# Fitting a minibinder to an NAD-binding protein

How does a small protein grip a surface that offers few charges to pair with? This site on an NAD-binding protein from an Actinomycetes bacterium is largely helical, mixing glycines and alanines with larger hydrophobic side chains and scattered polar groups. A binder has to cover that uneven surface, displacing water without crowding its partner.

The target sequence: MVHMGDLGSGLIAKLARNVVQYGSWLAAFEGQRIAEAAGIELSKLAAVIRASDAKIGGASTLMFRPTVAPMGPDDHEGLVGAMRAAAELAQKDLATALQTAAQLGLELPGALVTQKYCDSIFGVGEVL

The starting minibinder, 63 residues long: SLIEELENVPIEDETSKKARRGAIKFVRYRFKKKGPNEEDPVLVSFVKLMKGPLKSHYDLLQQ

The predicted pose of the binder on its target:
Amino acid sequence: MVHMGDLGSGLIAKLARNVVQYGSWLAAFEGQRIAEAAGIELSKLAAVIRASDAKIGGASTLMFRPTVAPMGPDDHEGLVGAMRAAAELAQKDLATALQTAAQLGLELPGALVTQKYCDSIFGVGEVL
Amino acid sequence: SLIEELENVPIEDETSKKARRGAIKFVRYRFKKKGPNEEDPVLVSFVKLMKGPLKSHYDLLQQ
Repeated sequence: MVHMGDLGSGLIAKLARNVVQYGSWLAAFEGQRIAEAAGIELSKLAAVIRASDAKIGGASTLMFRPTVAPMGPDDHEGLVGAMRAAAELAQKDLATALQTAAQLGLELPGALVTQKYCDSIFGVGEVL
Repeated sequence: SLIEELENVPIEDETSKKARRGAIKFVRYRFKKKGPNEEDPVLVSFVKLMKGPLKSHYDLLQQ
């Protein structure tokens, strides 16, 4: 018996991969905008980001849970607590980045959406 | 080790300390449940994810 789900799953996986790729490029572009406006050489920023990626990874590090659904009472308390605190830290870091961007005359629409959805991204809440 | 990677993050704020404590508890829980596999892709990914908000990558910027 042939597993029919595999025929469509390959196309969906490609689309999902593209969403991750192009979304991550928007983030890189916005990081470059801040750095350039602040007088940082973009080649030096790139070296910093490459070193960071080599050590702690990039977007795929989020992809360790078997579902994107919010965590609930059946999830380990240490995981829930760690992810909730990480969302709080990310939200504060993004707020600072957005404030700095505004002082430099920049709008960062990707960073703004990311801040709005931090809880959902880290699996620790509903979009409210 | 994955736990040492979390323990060695240089943090002082209370939110980051709370995140680290929860992260270590989860790593230990999963080691108990599935065996102490330091190459568990779930744990490797989770520990790397946590280092961003915990600012462990800051050491790369200092070099």

All structures here are predicted, and each binding outcome is computed from them rather than measured. Every design makes one mutation to the baseline, the best binder so far.

## From the target's Ile56 to His76

What does K51S do in the binder's helix 3?

Result: The design is predicted to bind worse. Binder Lys51 rests against target Ile56, while serine finds no steady partner. Binder His57 also leaves Ile56, gaining a hydrogen bond to target Asp93. Lysine's long hydrocarbon stem probably supplies packing that serine cannot, and it stays.

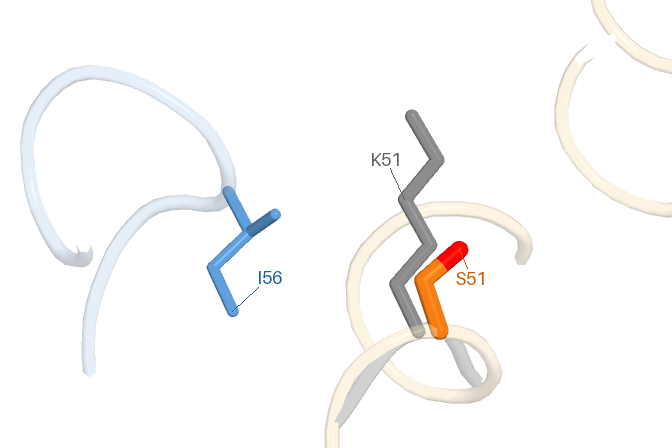
K51S beside target Ile56, with the old side chain gray, the new one orange and target residues blue. Throughout, dashed lines are the polar contacts of just the one model drawn; the text goes by what most predictions agree on, which may be fewer bonds.

Can isoleucine replace the ring in helix 2, as F26I?

Result: Predicted binding is far weaker. Binder Phe26 lies against target His76 and Leu79, but with isoleucine the model cannot place the binder confidently. There are no reliable new contacts to compare, though a short, branched side chain may be a poor substitute for a broad ring.

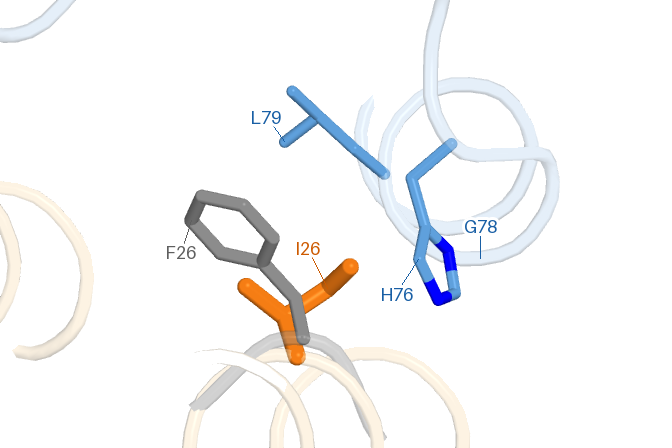
F26I with target His76, Gly78 and Leu79.

How does L49I, which moves a side-chain branch in helix 3, fare?

Result: It scores below the baseline. Either isomer touches target Thr61, Leu62, Phe64, Met83 and Phe122, a mostly hydrophobic pocket. With isoleucine, however, binder Ser45 loses its hydrogen bonds to the backbone of target Ser60 and Thr61. The altered shape may change how the helix sits.

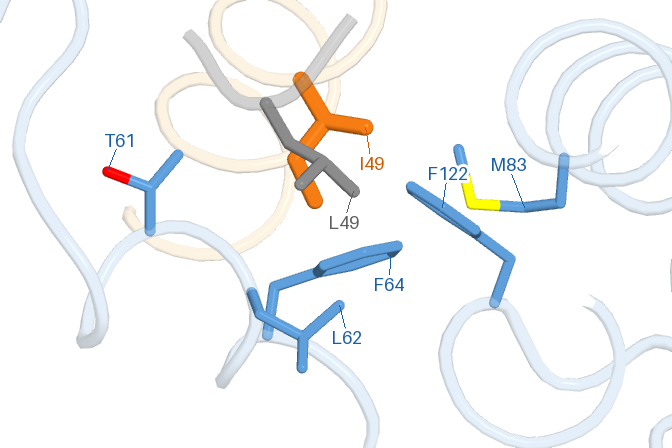
L49I among target Thr61, Leu62, Phe64, Met83 and Phe122.

What if Y29E puts a negative charge on helix 2?

Result: By the model, this design is less likely to bind. Glutamate still meets target His76, as binder Tyr29 does, and binder Lys25 gains a salt bridge to target Glu77. But helix 3 gives up some contacts with target Ile56, Ser60 and Thr61. The histidine may be better served by a ring, and the starting design remains the baseline.

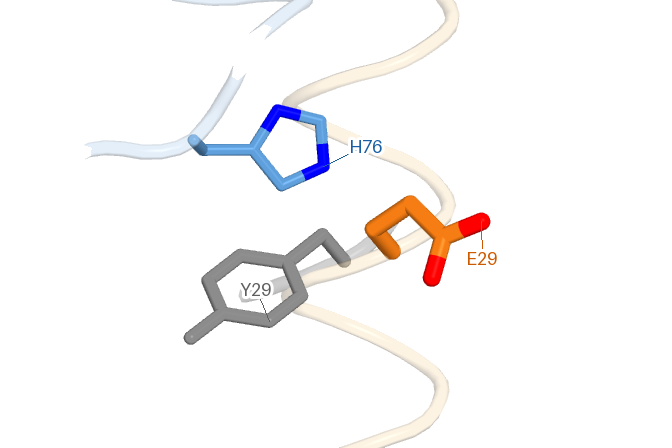
Y29E next to target His76.

## Helix 2 and the surface around target Gly78

What happens when G22N adds a side chain to helix 2?

Result: Predicted binding is stronger. Binder Gly22 only grazes the target, whereas Asn22 settles against target Gly78, Gly81 and Ala82. These small residues plausibly leave a hollow that asparagine can fill. Binder Thr15 also gains a hydrogen bond to target Glu88, and binder Phe26 reaches Gly78, although the bond to target Ser60 is lost. G22N joins the baseline.

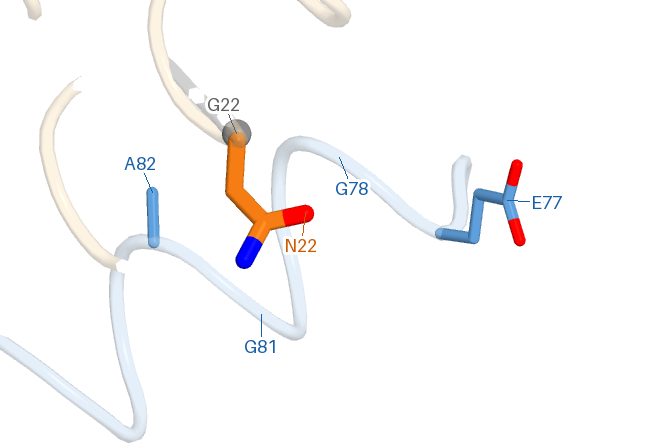
G22N with target Glu77, Gly78, Gly81 and Ala82.

Does removing the methyl group next door, with A23G, matter?

Result: The design scores about level with the baseline. Alanine and glycine both just brush target Gly78 and Ala82, so the methyl seems to add little to the interface. Binder Ala23 is retained.

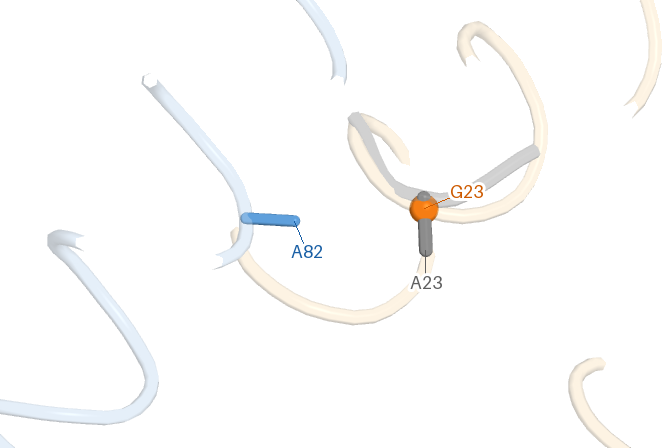
A23G near target Ala82.

How does a small hydrophobic residue do at binder position 29, with Y29V?

Result: The mutation is expected to reduce affinity sharply. Valine keeps tyrosine's contact with target His76, and binder Lys25 gains a salt bridge to target Glu77, so the contacts alone do not explain the drop. One inference is that valine, like glutamate, lacks a flat face to lay against the histidine.

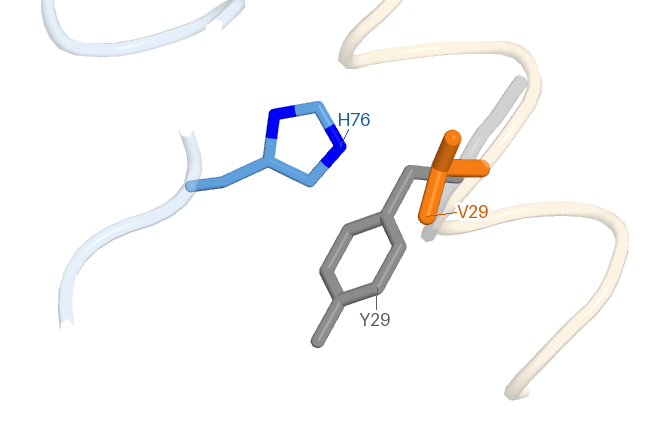
Y29V beside target His76.

Can a flexible chain take the place of binder Phe26, through F26M?

Result: This design is predicted to bind worse. Methionine reaches the same target residues, His76, Gly78 and Leu79, so no lost partner accounts for the outcome. A rigid ring may cover this patch more closely while giving up less freedom of motion.

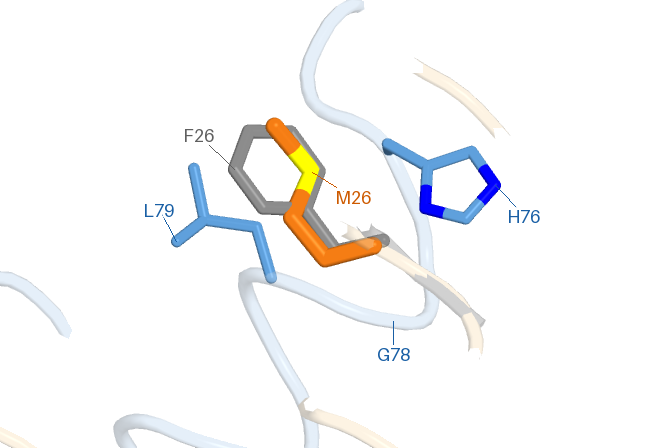
F26M with target His76, Gly78 and Leu79.

## Along the target helix and its neighboring loops

What comes of S16L, a larger, nonpolar residue early in helix 2?

Result: Predicted binding weakens. Binder Ser16 hardly reaches target Leu89, and leucine makes a real contact there. Meanwhile, neighboring binder Thr15 loses its packing against target Ala85 and Glu88, along with its hydrogen bond to Glu88. The new contact appears to cost more than it returns.

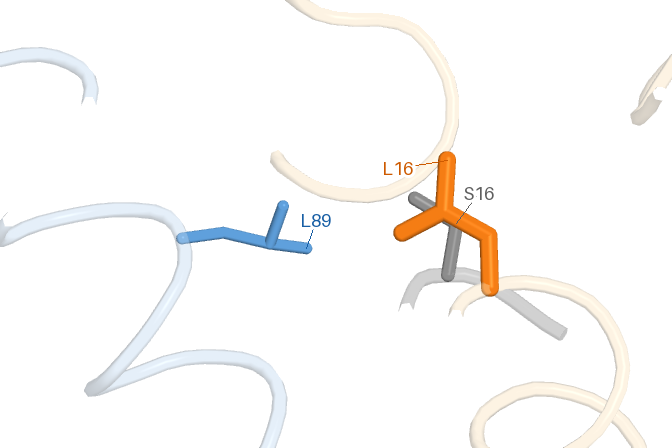
S16L near target Leu89.

How does trading a ring for leucine in helix 3, F46L, play out?

Result: The design scores below the baseline. Binder Phe46 spans target Phe64, Leu79 and Ala82, but leucine misses Ala82. Binder Ser45, Lys48 and Leu49 also lose their hold on target Thr61, suggesting that the fit of this ring helps seat the surrounding helix.

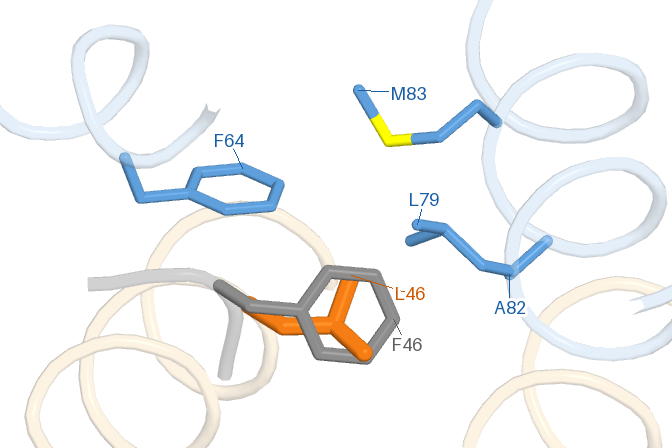
F46L among target Phe64, Leu79, Ala82 and Met83.

What about a larger ring at binder position 29, with Y29W?

Result: Predicted binding is essentially unchanged. Tryptophan rests on target His76 as tyrosine does, and binder Phe46 picks up target Met83. This fits the idea that an aromatic face matters here, with no evident reward for extra size. The baseline keeps tyrosine.

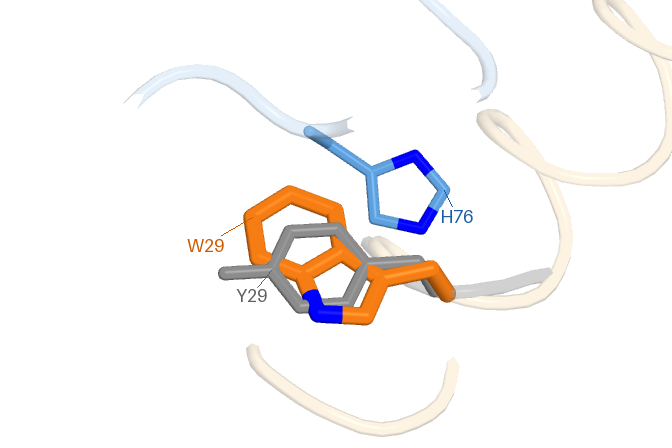
Y29W next to target His76.

And what does tryptophan do earlier in helix 2, as A23W?

Result: The model makes this design far less likely to bind. Binder Ala23 sits at the edge of contact with target Gly78 and Ala82, and with tryptophan no dependable arrangement of the complex emerges. Since glycine is tolerated, lack of room is a plausible cause. A lightly touching residue does not always have space to grow.

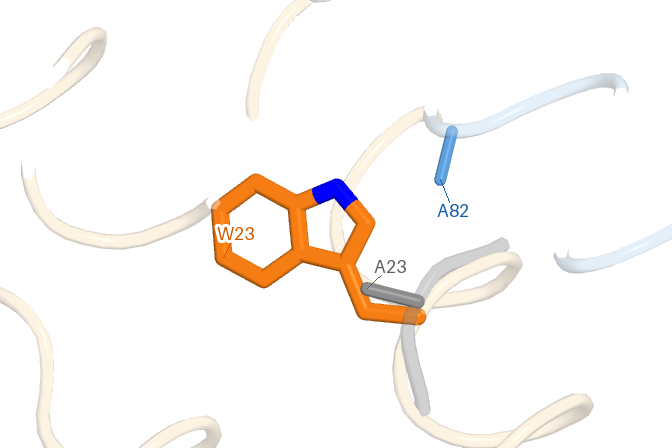
A23W with target Ala82.

## Around the target's Leu89 and Phe122, and back to His76

What follows when P53L replaces the proline in helix 3?

Result: The mutation is expected to enhance affinity. Binder Pro53 touches target Ala86 and Leu89, and leucine keeps both while extending to target Phe122. Binder His57 gains packing against Leu89 and a hydrogen bond to target Asp93, though binder Met50 loses Ala86 and binder Lys51 loses target Ile56. Longer hydrophobic reach may help, as may restoring the backbone NH that proline lacks. P53L is carried forward alongside G22N.

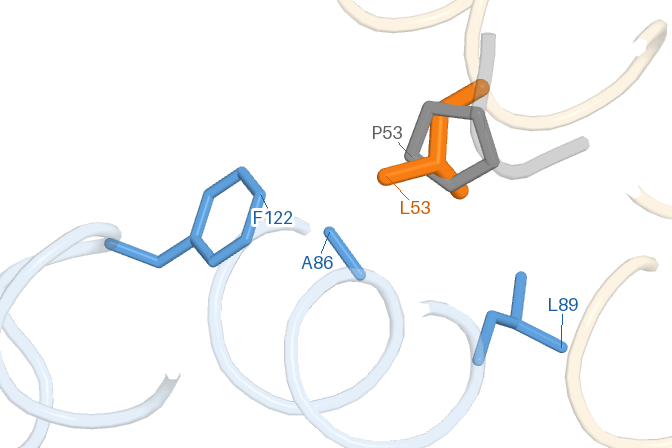
P53L with target Ala86, Leu89 and Phe122.

How does the pocket around binder Leu49 respond to L49Y?

Result: The design scores far below the baseline. Tyrosine retains target Thr61, Leu62, Met83 and Phe122 and adds Phe64, which leucine does not touch in this baseline. Binder Lys48 loses Thr61. The contacts hardly explain so large a fall, but the ring may be too bulky, or its hydroxyl costly to bury.

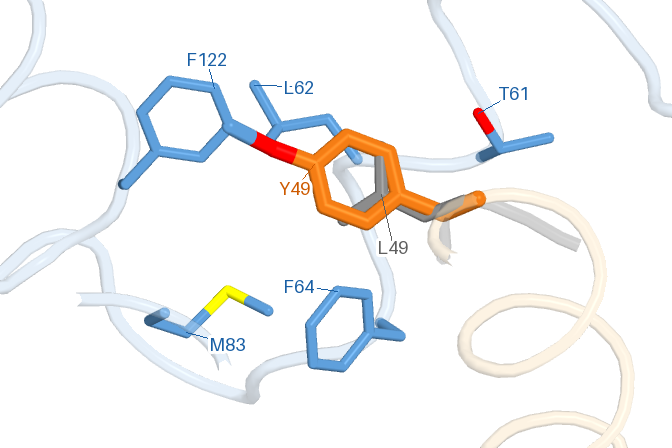
L49Y among target Thr61, Leu62, Phe64, Met83 and Phe122.

What is the effect of adding a hydroxyl to binder Phe46, with F46Y?

Result: Predicted binding is weaker. Tyrosine holds target Phe64, Leu79 and Met83 but loses Ala82, as leucine does at this position. New contacts from binder Lys25 to target His76 and Glu77 apparently do not compensate. The plain, nonpolar ring seems the closer match for this patch.

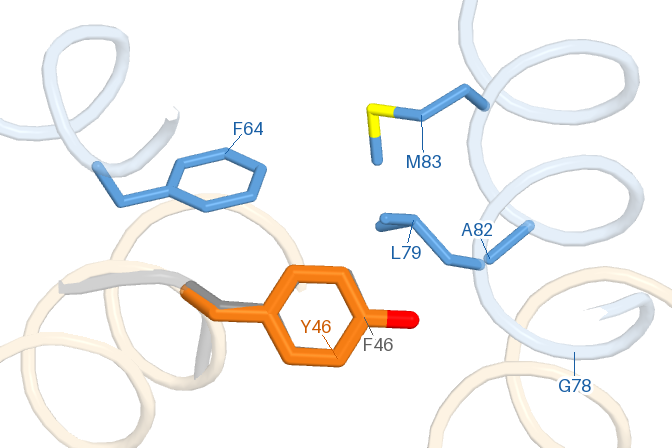
F46Y with target Phe64, Gly78, Leu79, Ala82 and Met83.

How does isoleucine fare at binder position 16, as S16I?

Result: It is predicted to bind much worse. Serine's faint touch on target Leu89 gives way to no lasting contact, and binder Thr15 again loses target Ala85 and Glu88, hydrogen bond included. Both bulky replacements disturb the same neighbor, which suggests that serine lets the threonine sit properly.

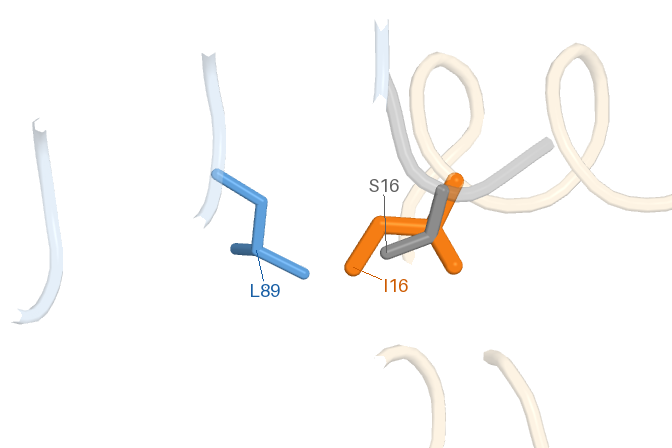
S16I near target Leu89.

Does the hydroxyl of binder Tyr29 count, when Y29F removes it?

Result: Expected affinity is about the same. Phenylalanine preserves the contact with target His76, and no other contacts change. The ring appears to be the useful part of this residue. With no clear gain, tyrosine stays.

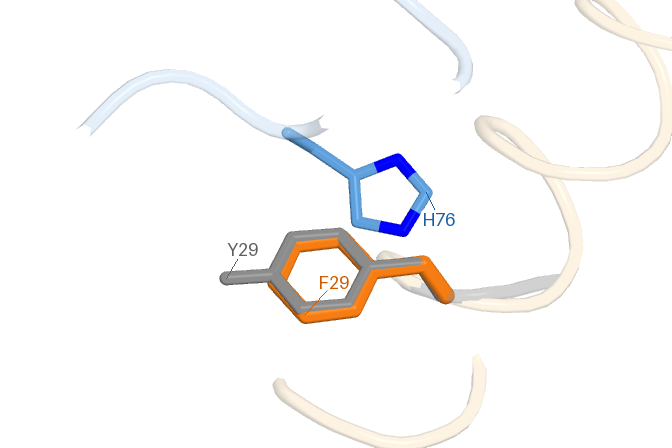
Y29F beside target His76.

What does switching isomers in helix 3 do, with L53I?

Result: The design is predicted to bind better. Isoleucine meets the same target residues as leucine, Ala86, Leu89 and Phe122, while binder Met50 regains Ala86. Its shape may let the two binder side chains share this surface more comfortably. The same swap scores worse at binder position 49, so the choice of isomer depends on the surroundings. L53I is kept.

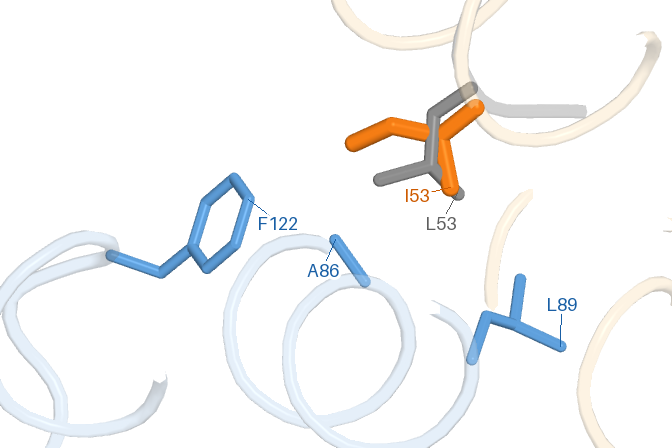
L53I with target Ala86, Leu89 and Phe122.

## The whole interface

The best design overall is G22N+P53I relative to the start. It is predicted to bind far better than the starting minibinder, and its interface is modelled with confidence.

Its sequence: SLIEELENVPIEDETSKKARRNAIKFVRYRFKKKGPNEEDPVLVSFVKLMKGILKSHYDLLQQ

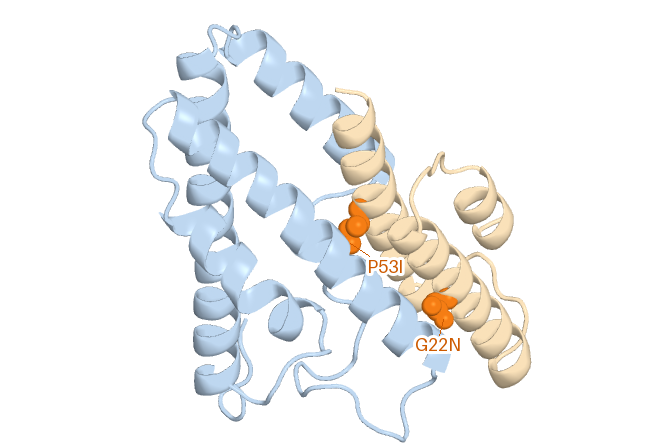
The final complex, with the target pale blue, the binder pale orange and the side chains of G22N+P53I as orange spheres.

On the binder's helix 3, the predictions favor closely fitted hydrophobic side chains. Binder Phe46 covers target Phe64, Leu79, Ala82 and Met83, and binder Leu49 occupies the pocket that includes target Leu62 and Phe122. At binder position 53, a branched chain that reaches Phe122 is preferred, with isoleucine ahead of leucine. Flanking this core, binder Ser45 and His57 form hydrogen bonds to the target's Thr61 backbone and Asp93 respectively, though neither is tested by mutation.

On helix 2, the predictions favor Asn22 against the target's glycine-rich patch, phenylalanine at binder position 26 and an aromatic ring at position 29 beside target His76. Binder positions 16 and 23 do best small, with Ser16 apparently leaving Thr15 free to bond with target Glu88.

The predictions argue against bulk at binder positions 16 and 23, losing the rings at 26, 29 or 46, tyrosine at 46 or 49, isoleucine at 49 and, at least in the starting design, serine at 51. They favor an added contact where the side chain suits the space and leaves its neighbors well seated.